Side-chain changes in a minibinder against a winged helix-turn-helix regulator

A surface rich in arginine, glutamine and histidine poses a chemical problem: its polar groups are well served by water, and a binder must repay the cost of displacing it. Here that surface spans helices, strands and loops of a winged helix-turn-helix transcriptional regulator from Nitrospirota, and the binder is a helical protein of 69 residues. All structures and binding effects below are computed, and none is a laboratory measurement.

Target sequence: MLLGRRGTMRRVSLTPQQCAKMLRLIGDNTRFRIVQTLLSREQCVGDLVRIVKTSQPHVSHHLRVLREAGLVQGIREGQRIWYRLAPAVQEHLTGTKGEALDFGCCKISFSRTALVAKS

Starting binder: NDDDFDYFAEKGADMIDKLHKKLSKEELIEKFKEMFEEFVKKNGLNLSDKEKAEFAKDWVEGYLEAMKQ

Modelled complex:
């Protein structure tokens, strides 16, 4: 369908409603870890299964959710499918080593030294 | 081989996404098994019917479980 997708996420901040949807999307443990892995390089499904340490059908489902939401794209290269962050999402990468996504209304850090903050 | 499996798995996932509200789990497993049998033939794999059925059951059940989260 040619009209169904906004073609790009611009560097302009998302609305609070859009940020809520983004947080729900990435708030799943498996999807969080997939996105974290893709921040540094593209991966095939087999590599994601090994890195994220869950089953193939779980990874396949969550990749599909991420792709349909526009966060991830799959590129077929010969007999291999490579998954990466969609280019529009890459425009929101921030931090010294690209370890976070900043959408204005929310910023999601994928640092491995995550600390649980109590309010 | 892993790459060909990735493409097959994507097709299987698409089938489940489209049909899981129309078909029972058992019907989904049977359709997935049929798709897997085609993959097995195309790739010259030597798997028994029991092995193919077990794979399809495990894959579909795992996928449906993932959808619940």
């Amino acid at each position: 369908m040619l009209l169904g997708r906004r073609g790009t996420m611009r560097r302009v901040s998302l609305t609070p409603q859009q940020c809520a949807k983004m947080l729900r999307l990435i708030g799943d443990n498996t999807r969080f870890r997939i996105v974290q892995t893709l921040l540094s390089r593209e991966q095939c499904v087999g590599d994601l299964v090994r890195i994220v340490k869950t089953s193939q059908p779980h990874v396949s489902h969550h990749l599909r959710v991420l792709r349909e939401a526009g966060l991830v794209q799959g590129i077929r290269e010969g007999q291999r499918i490579w998954y990466r962050l969609a280019p529009a999402v890459q425009e929101h990468l921030t931090g010294t080593k690209g370890e976070a996504l900043d959408f204005g209304c929310c910023k999601i850090s994928f640092s491995r030294t995550a600390l649980v903050a109590k309010s | 081989n892993d790459d060909d499996f990735d493409y097959f798995a994507e097709k299987g996932a698409d089938m489940i996404d489209k049909l899981h509200k129309k078909l029972s789990k058992e019907e989904l497993i049977e359709k997935f098994k049929e798709m897997f049998e085609e993959f097995v033939k195309k790739n010259g794999l030597n798997l028994s019917d029991k092995e193919k059925a077990e794979f399809a059951k495990d894959w579909v059940e795992g996928y449906l479980e993932a959808m619940k989260q």

In the starting model, Asp3, Glu10, Asp14 and Asp17 of the binder's first helix pair with target arginines. Trp59, Tyr63, Ala66 and Met67 of its third helix lie against the target helix bearing Pro57, His58, Ser60 and His61. Each candidate makes one change to the incumbent, the best design so far, and is compared with it.

The first candidate changes Glu10 to Asp, in the first helix, and is predicted to perform better than the starting design. The shorter acid keeps the salt bridges to target Arg64 and Arg67 and adds packing on target Ile81, which suggests a closer fit at no cost in charge pairing. This candidate becomes the incumbent.

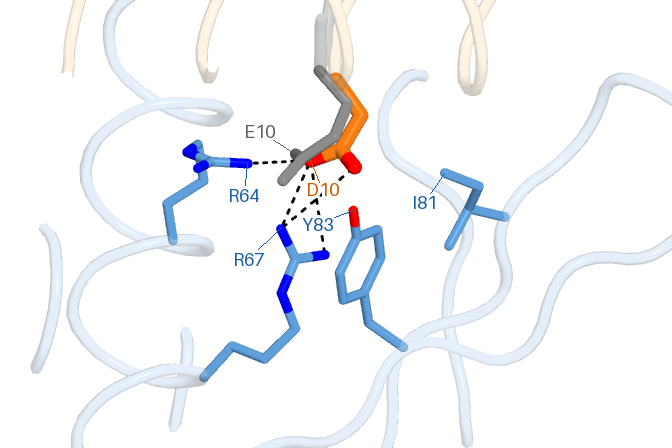
Glu10 to Asp beside target Arg64, Arg67, Ile81 and Tyr83, with the old side chain gray, the new one orange and target residues blue. Only one of the repeated predictions is pictured each time, with dashes for its possible hydrogen bonds; the text follows the consensus of the predictions, so the two can differ.

Changing Asp6 to Tyr, in the same helix, destabilizes the modelled complex. Asp6 packs on target Val45, Arg80 and Ile81 and hydrogen-bonds to the Ile81 backbone. Tyrosine instead lies against Val45, Gly46 and Gln56, while binder Trp59 gains contact with Gln56. These additions apparently do not repay the lost hold on the target strand.

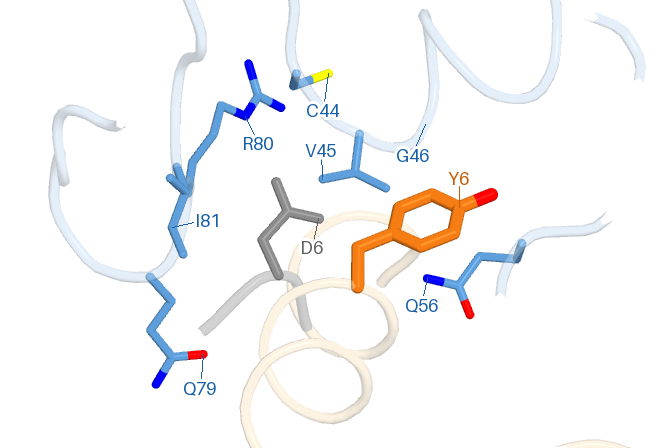
Asp6 to Tyr near target Val45, Gly46, Gln56, Arg80 and Ile81.

With Asp6 changed to Arg, the candidate is expected to be a much weaker binder. It has no reliably placed complex to inspect, but a long cation is plausibly a poor substitute for a small acid beside target Arg80 and the Ile81 backbone.

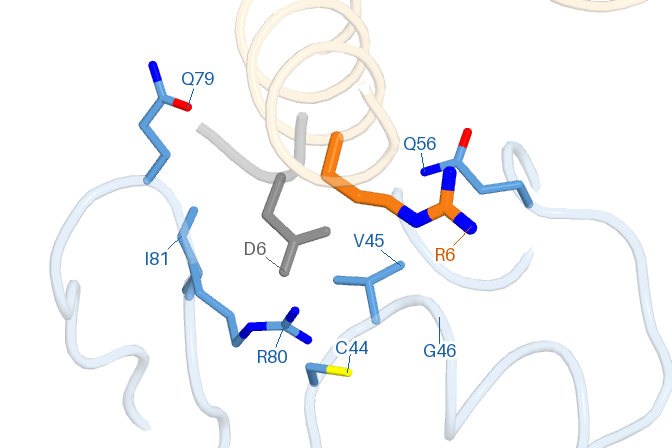
Asp6 to Arg near target Val45, Arg80 and Ile81.

Trp59 to Gln, in the third helix, looks like a large step backward in predicted binding. The indole rests on target Pro57 and Ser60, and without it the binder's placement becomes uncertain. A flexible amide probably cannot replace the broad, flat face that suits a proline ring.

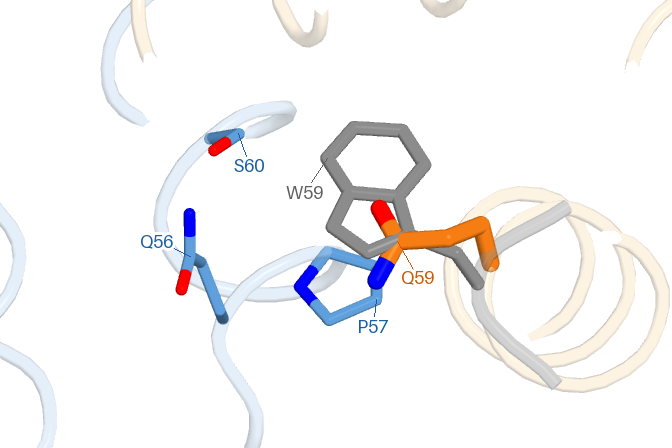
Trp59 to Gln beside target Gln56, Pro57 and Ser60.

Introduced into the incumbent, Asp10 to Met produces a large computed loss in binding. No dependable binding geometry emerges. Methionine could in principle pack on target Ile81, but it cannot form salt bridges with Arg64 and Arg67 as both acids do, so charge appears central here.

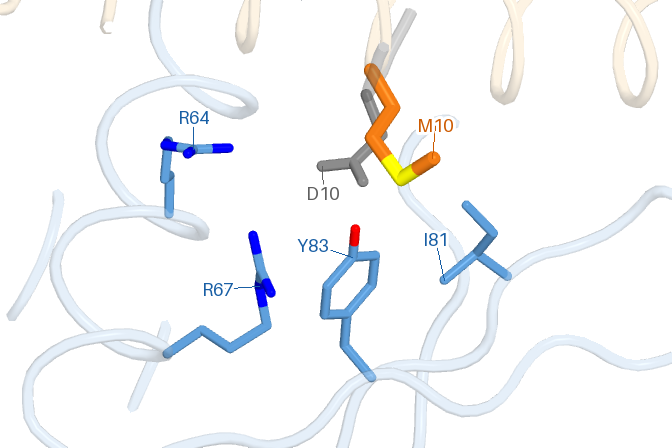
Asp10 to Met beside target Arg64, Arg67 and Ile81.

The Phe5 to Tyr candidate is predicted to perform worse than the incumbent. This first-helix ring still packs on target Gln56 and now also hydrogen-bonds to it, but binder Asp6 loses its packing on target Val45. The new bond may come at the price of disturbing a neighbor.

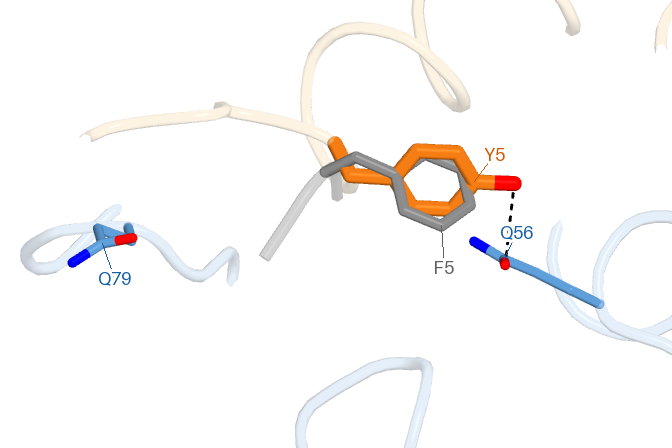
Phe5 to Tyr with target Gln56 and Gln79.

Glu65 to His, in the third helix, leaves the modelled stability of the complex essentially unchanged. Glutamate only grazes target His58, and histidine makes no persistent contact, consistent with a peripheral position. The incumbent keeps Glu65.

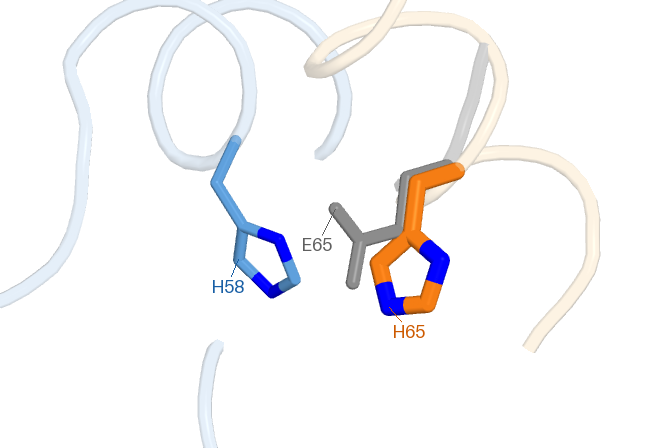
Glu65 to His near target His58.

Changing Ala13 to Met, in the first helix, gives a much weaker predicted binder. Alanine makes only marginal contact with target Arg64, and the methionine variant cannot be placed with confidence. The longer side chain may crowd Arg64, which the neighboring binder acids engage.

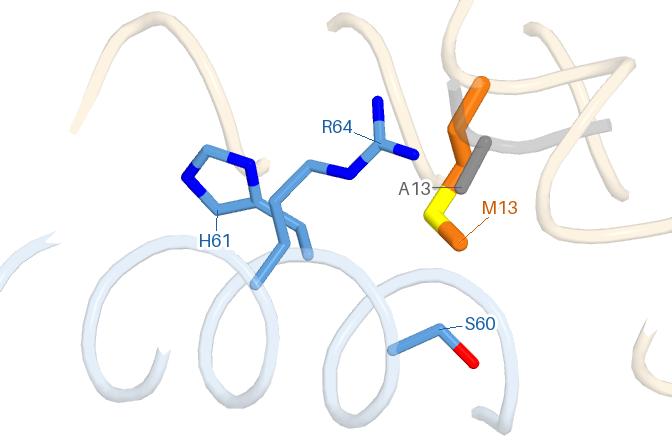
Ala13 to Met near target Ser60, His61 and Arg64.

Tyr63 to Phe, in the third helix, looks like a step backward in the calculations. Both rings pack on target Pro57, Ser60 and His61, so the contacts do not explain the difference. The hydroxyl may simply suit these partly polar surroundings.

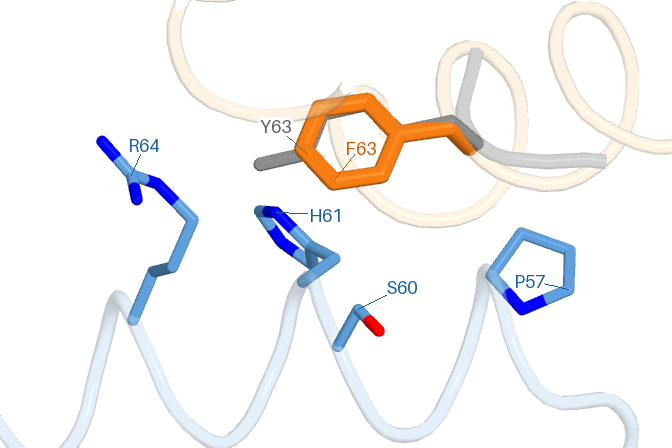
Tyr63 to Phe against target Pro57, Ser60 and His61.

Tyr63 to His produces a large predicted loss in binding. The position of the binder is no longer well defined. Since phenylalanine costs less, the smaller, more polar imidazole probably fails to cover target Pro57, Ser60 and His61 as a six-membered ring does.

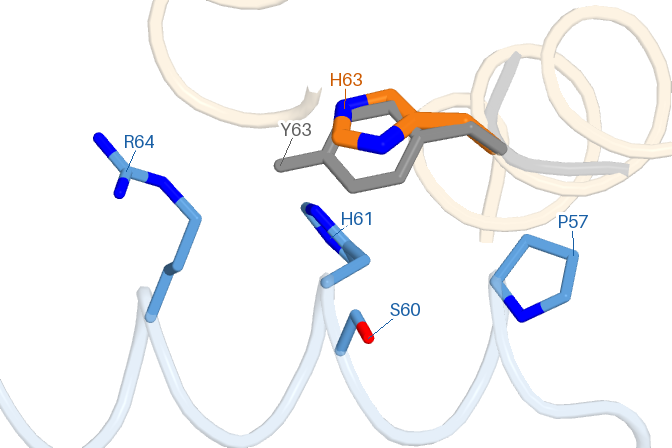
Tyr63 to His, laid onto the earlier design's pose, with target Pro57, Ser60 and His61.

The Ala9 to Gly candidate is computed to perform better than the incumbent. The first-helix methyl group only brushes target Gln56, and glycine has no steady target contact. Glycine usually costs helix stability, and the contacts leave the gain unexplained, although extra room for a close approach is one possibility. Gly9 joins Asp10 in the new incumbent.

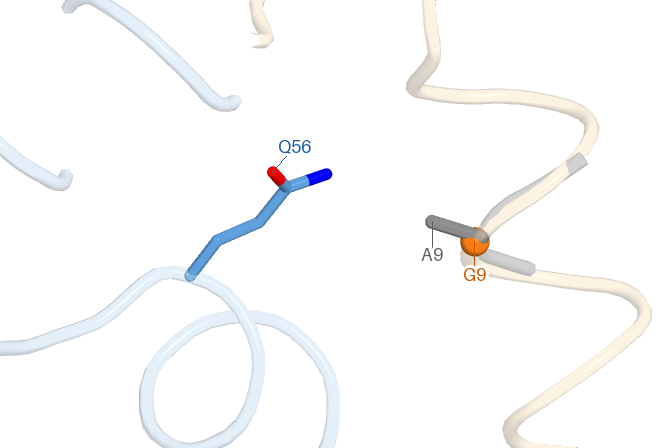
Ala9 to Gly near target Gln56.

Asp6 to Tyr, now tested alongside Gly9, destabilizes the predicted complex. Tyrosine again packs on target Val45, Gly46 and Gln56, with a backbone hydrogen bond to Gln56, and binder Ala13 and Trp59 gain packing. However, the backbone hydrogen bonds from binder positions 6 and 7 to target Gln79 disappear, as do the bond to Ile81 and the salt bridge from binder Asp10 to target Arg67. The ring seems to loosen a whole polar network.

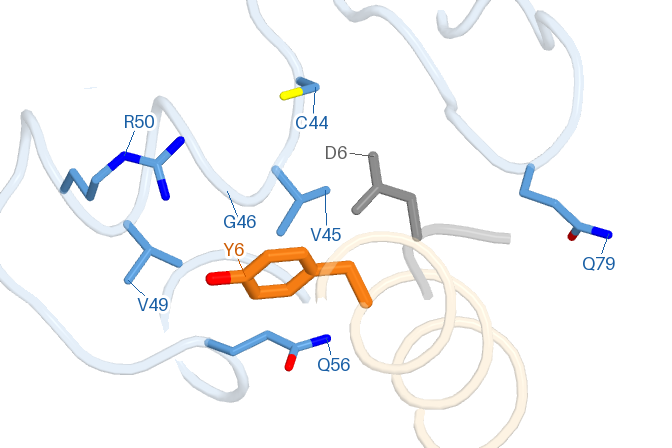
Asp6 to Tyr in the Gly9 design, near target Val45, Gly46, Gln56 and Gln79.

With Gly62 changed to Asp, in the third helix, the candidate is expected to bind far more weakly. Glycine sits just within reach of target Pro57 and His58. The variant binds in a different orientation, where aspartate pairs with target Arg31, hydrogen-bonds to His61 and packs on His61 and Val65. The original arrangement probably lacks room for this charged side chain.

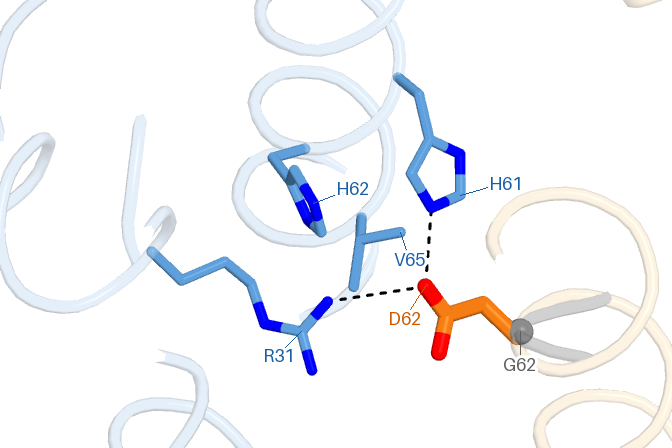
Gly62 to Asp, with the old binder laid onto the new pose, near target Arg31, His61, His62 and Val65.

Phe39 to Tyr, in the second helix, looks like an improvement in predicted binding. Either ring packs on target Gln79, and binder Asp3 gains a salt bridge to target Arg50. The hydroxyl forms no evident hydrogen bond to the target, so the benefit may be indirect. Tyr39 is carried forward in the incumbent.

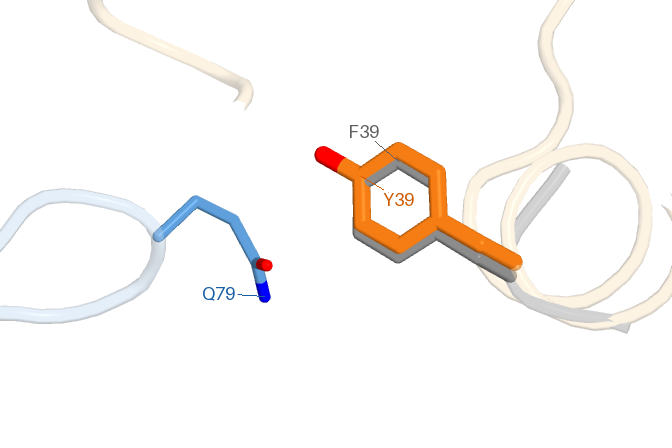
Phe39 to Tyr beside target Gln79.

Introduced into this incumbent, Asp4 to Asn produces no net change in computed binding. The first-helix aspartate hardly reaches target Gln79 and Arg80, whereas asparagine packs on Arg80. Binder Asp3 loses its packing on Arg80 and its salt bridge to Arg50, but also escapes the like charge of target Asp47. These effects may cancel, and Asp4 stays.

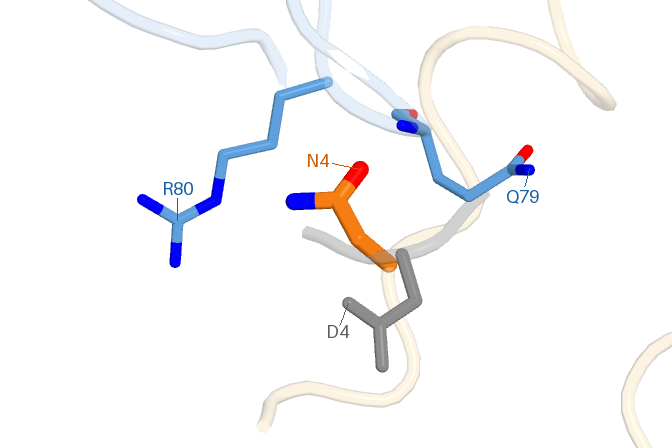
Asp4 to Asn near target Gln79 and Arg80.

The Asp17 to Tyr candidate is predicted to perform worse than the incumbent. Further along the first helix, a salt bridge to target Arg64 gives way to ring packing. Binder Asp10 also loses its pairing with Arg64, and Asp3 its hold on target Arg80. New hydrogen bonds from binder Asp6 to target Gly46 and from binder Ala66 to target His61 apparently cannot offset the lost charge pairs.

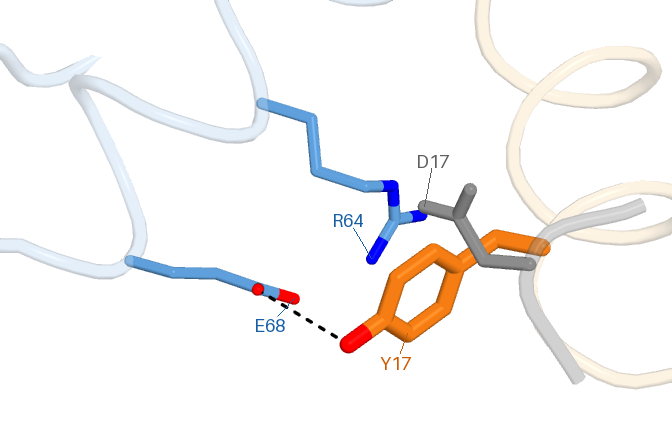
Asp17 to Tyr near target Arg64 and Glu68.

Tyr7 to Leu, in the first helix, destabilizes the modelled complex. Leucine still packs on target Arg76 and Gln79 but loses Ile81 and the backbone hydrogen bond to Gln79. Binder Asp6 also loses its bonds to the backbones of target Val45 and Gln79, suggesting that the ring helps hold this segment in register.

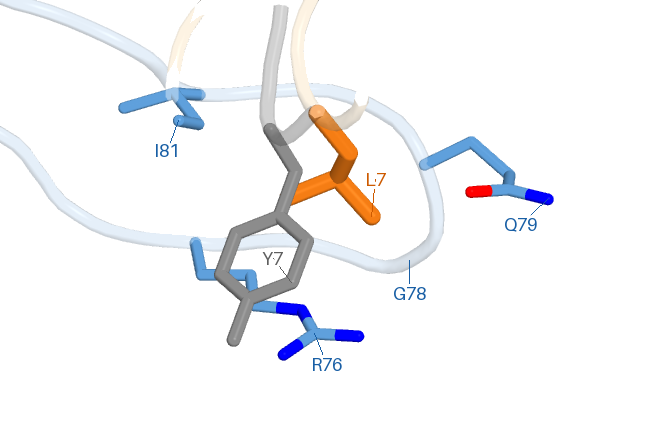
Tyr7 to Leu against target Arg76, Gln79 and Ile81.

Changing Asp6 to Asn gives a much weaker predicted binder. Asp6 hydrogen-bonds to the backbones of target Val45, Gln79 and Ile81 and packs on Val45, Arg80 and Ile81, whereas asparagine keeps only the Val45 packing. Binder Tyr7 loses its backbone bond to Gln79 and Asp3 its bridge to target Arg50, while binder Asp17 and Ala66 gain some contact. The two side chains are nearly the same size, so the carboxylate itself seems to matter. Tyrosine may cost less because it finds alternative packing.

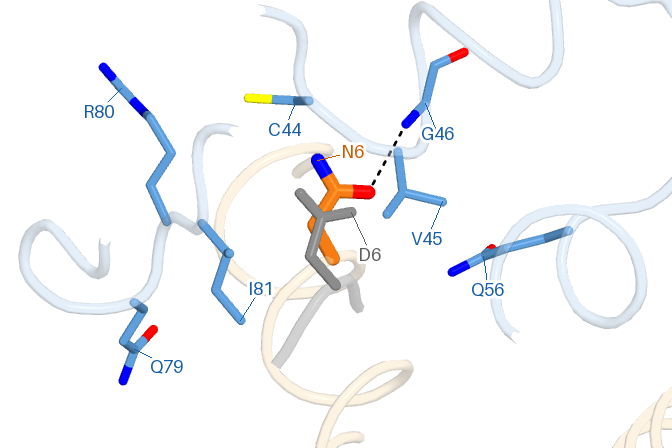
Asp6 to Asn near target Val45, Gln79, Arg80 and Ile81.

The best design combines Glu10 to Asp, Ala9 to Gly and Phe39 to Tyr. It is predicted to bind far better than the starting design, and its interface is modelled with confidence.

Final binder: NDDDFDYFGDKGADMIDKLHKKLSKEELIEKFKEMFEEYVKKNGLNLSDKEKAEFAKDWVEGYLEAMKQ

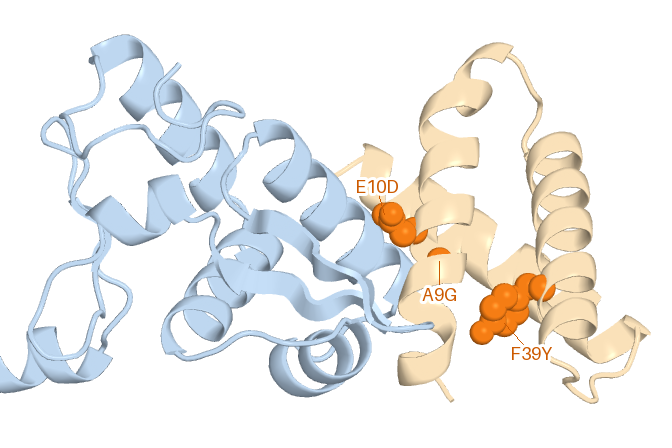
The whole final complex, with the target pale blue, the binder pale orange and side chains that differ from the start as orange spheres.

For this target, the predictions favor short acids on the binder's first helix. Asp6 meets the target backbone at Val45, Gln79 and Ile81, Asp10 pairs with target Arg64 and Arg67, and Asp17 also engages Arg64. Asp3 and Asp14 add salt bridges, though neither is tested directly. Aromatic residues supply much of the packing: Phe5 by target Gln56, Tyr7 across Arg76, Gln79 and Ile81, Tyr39 on Gln79, and Trp59 and Tyr63 over Pro57 and Ser60.

The predictions also favor small residues, namely glycine at binder positions 9 and 62 and alanine at 13, while positions 4 and 65 tolerate the changes tried. They disfavor removing the charge at 6, 10 or 17, shrinking the rings at 7, 59 or 63, and adding bulk at 13 or 62. A new contact is not by itself a predicted gain, particularly when it disturbs the network around Asp6.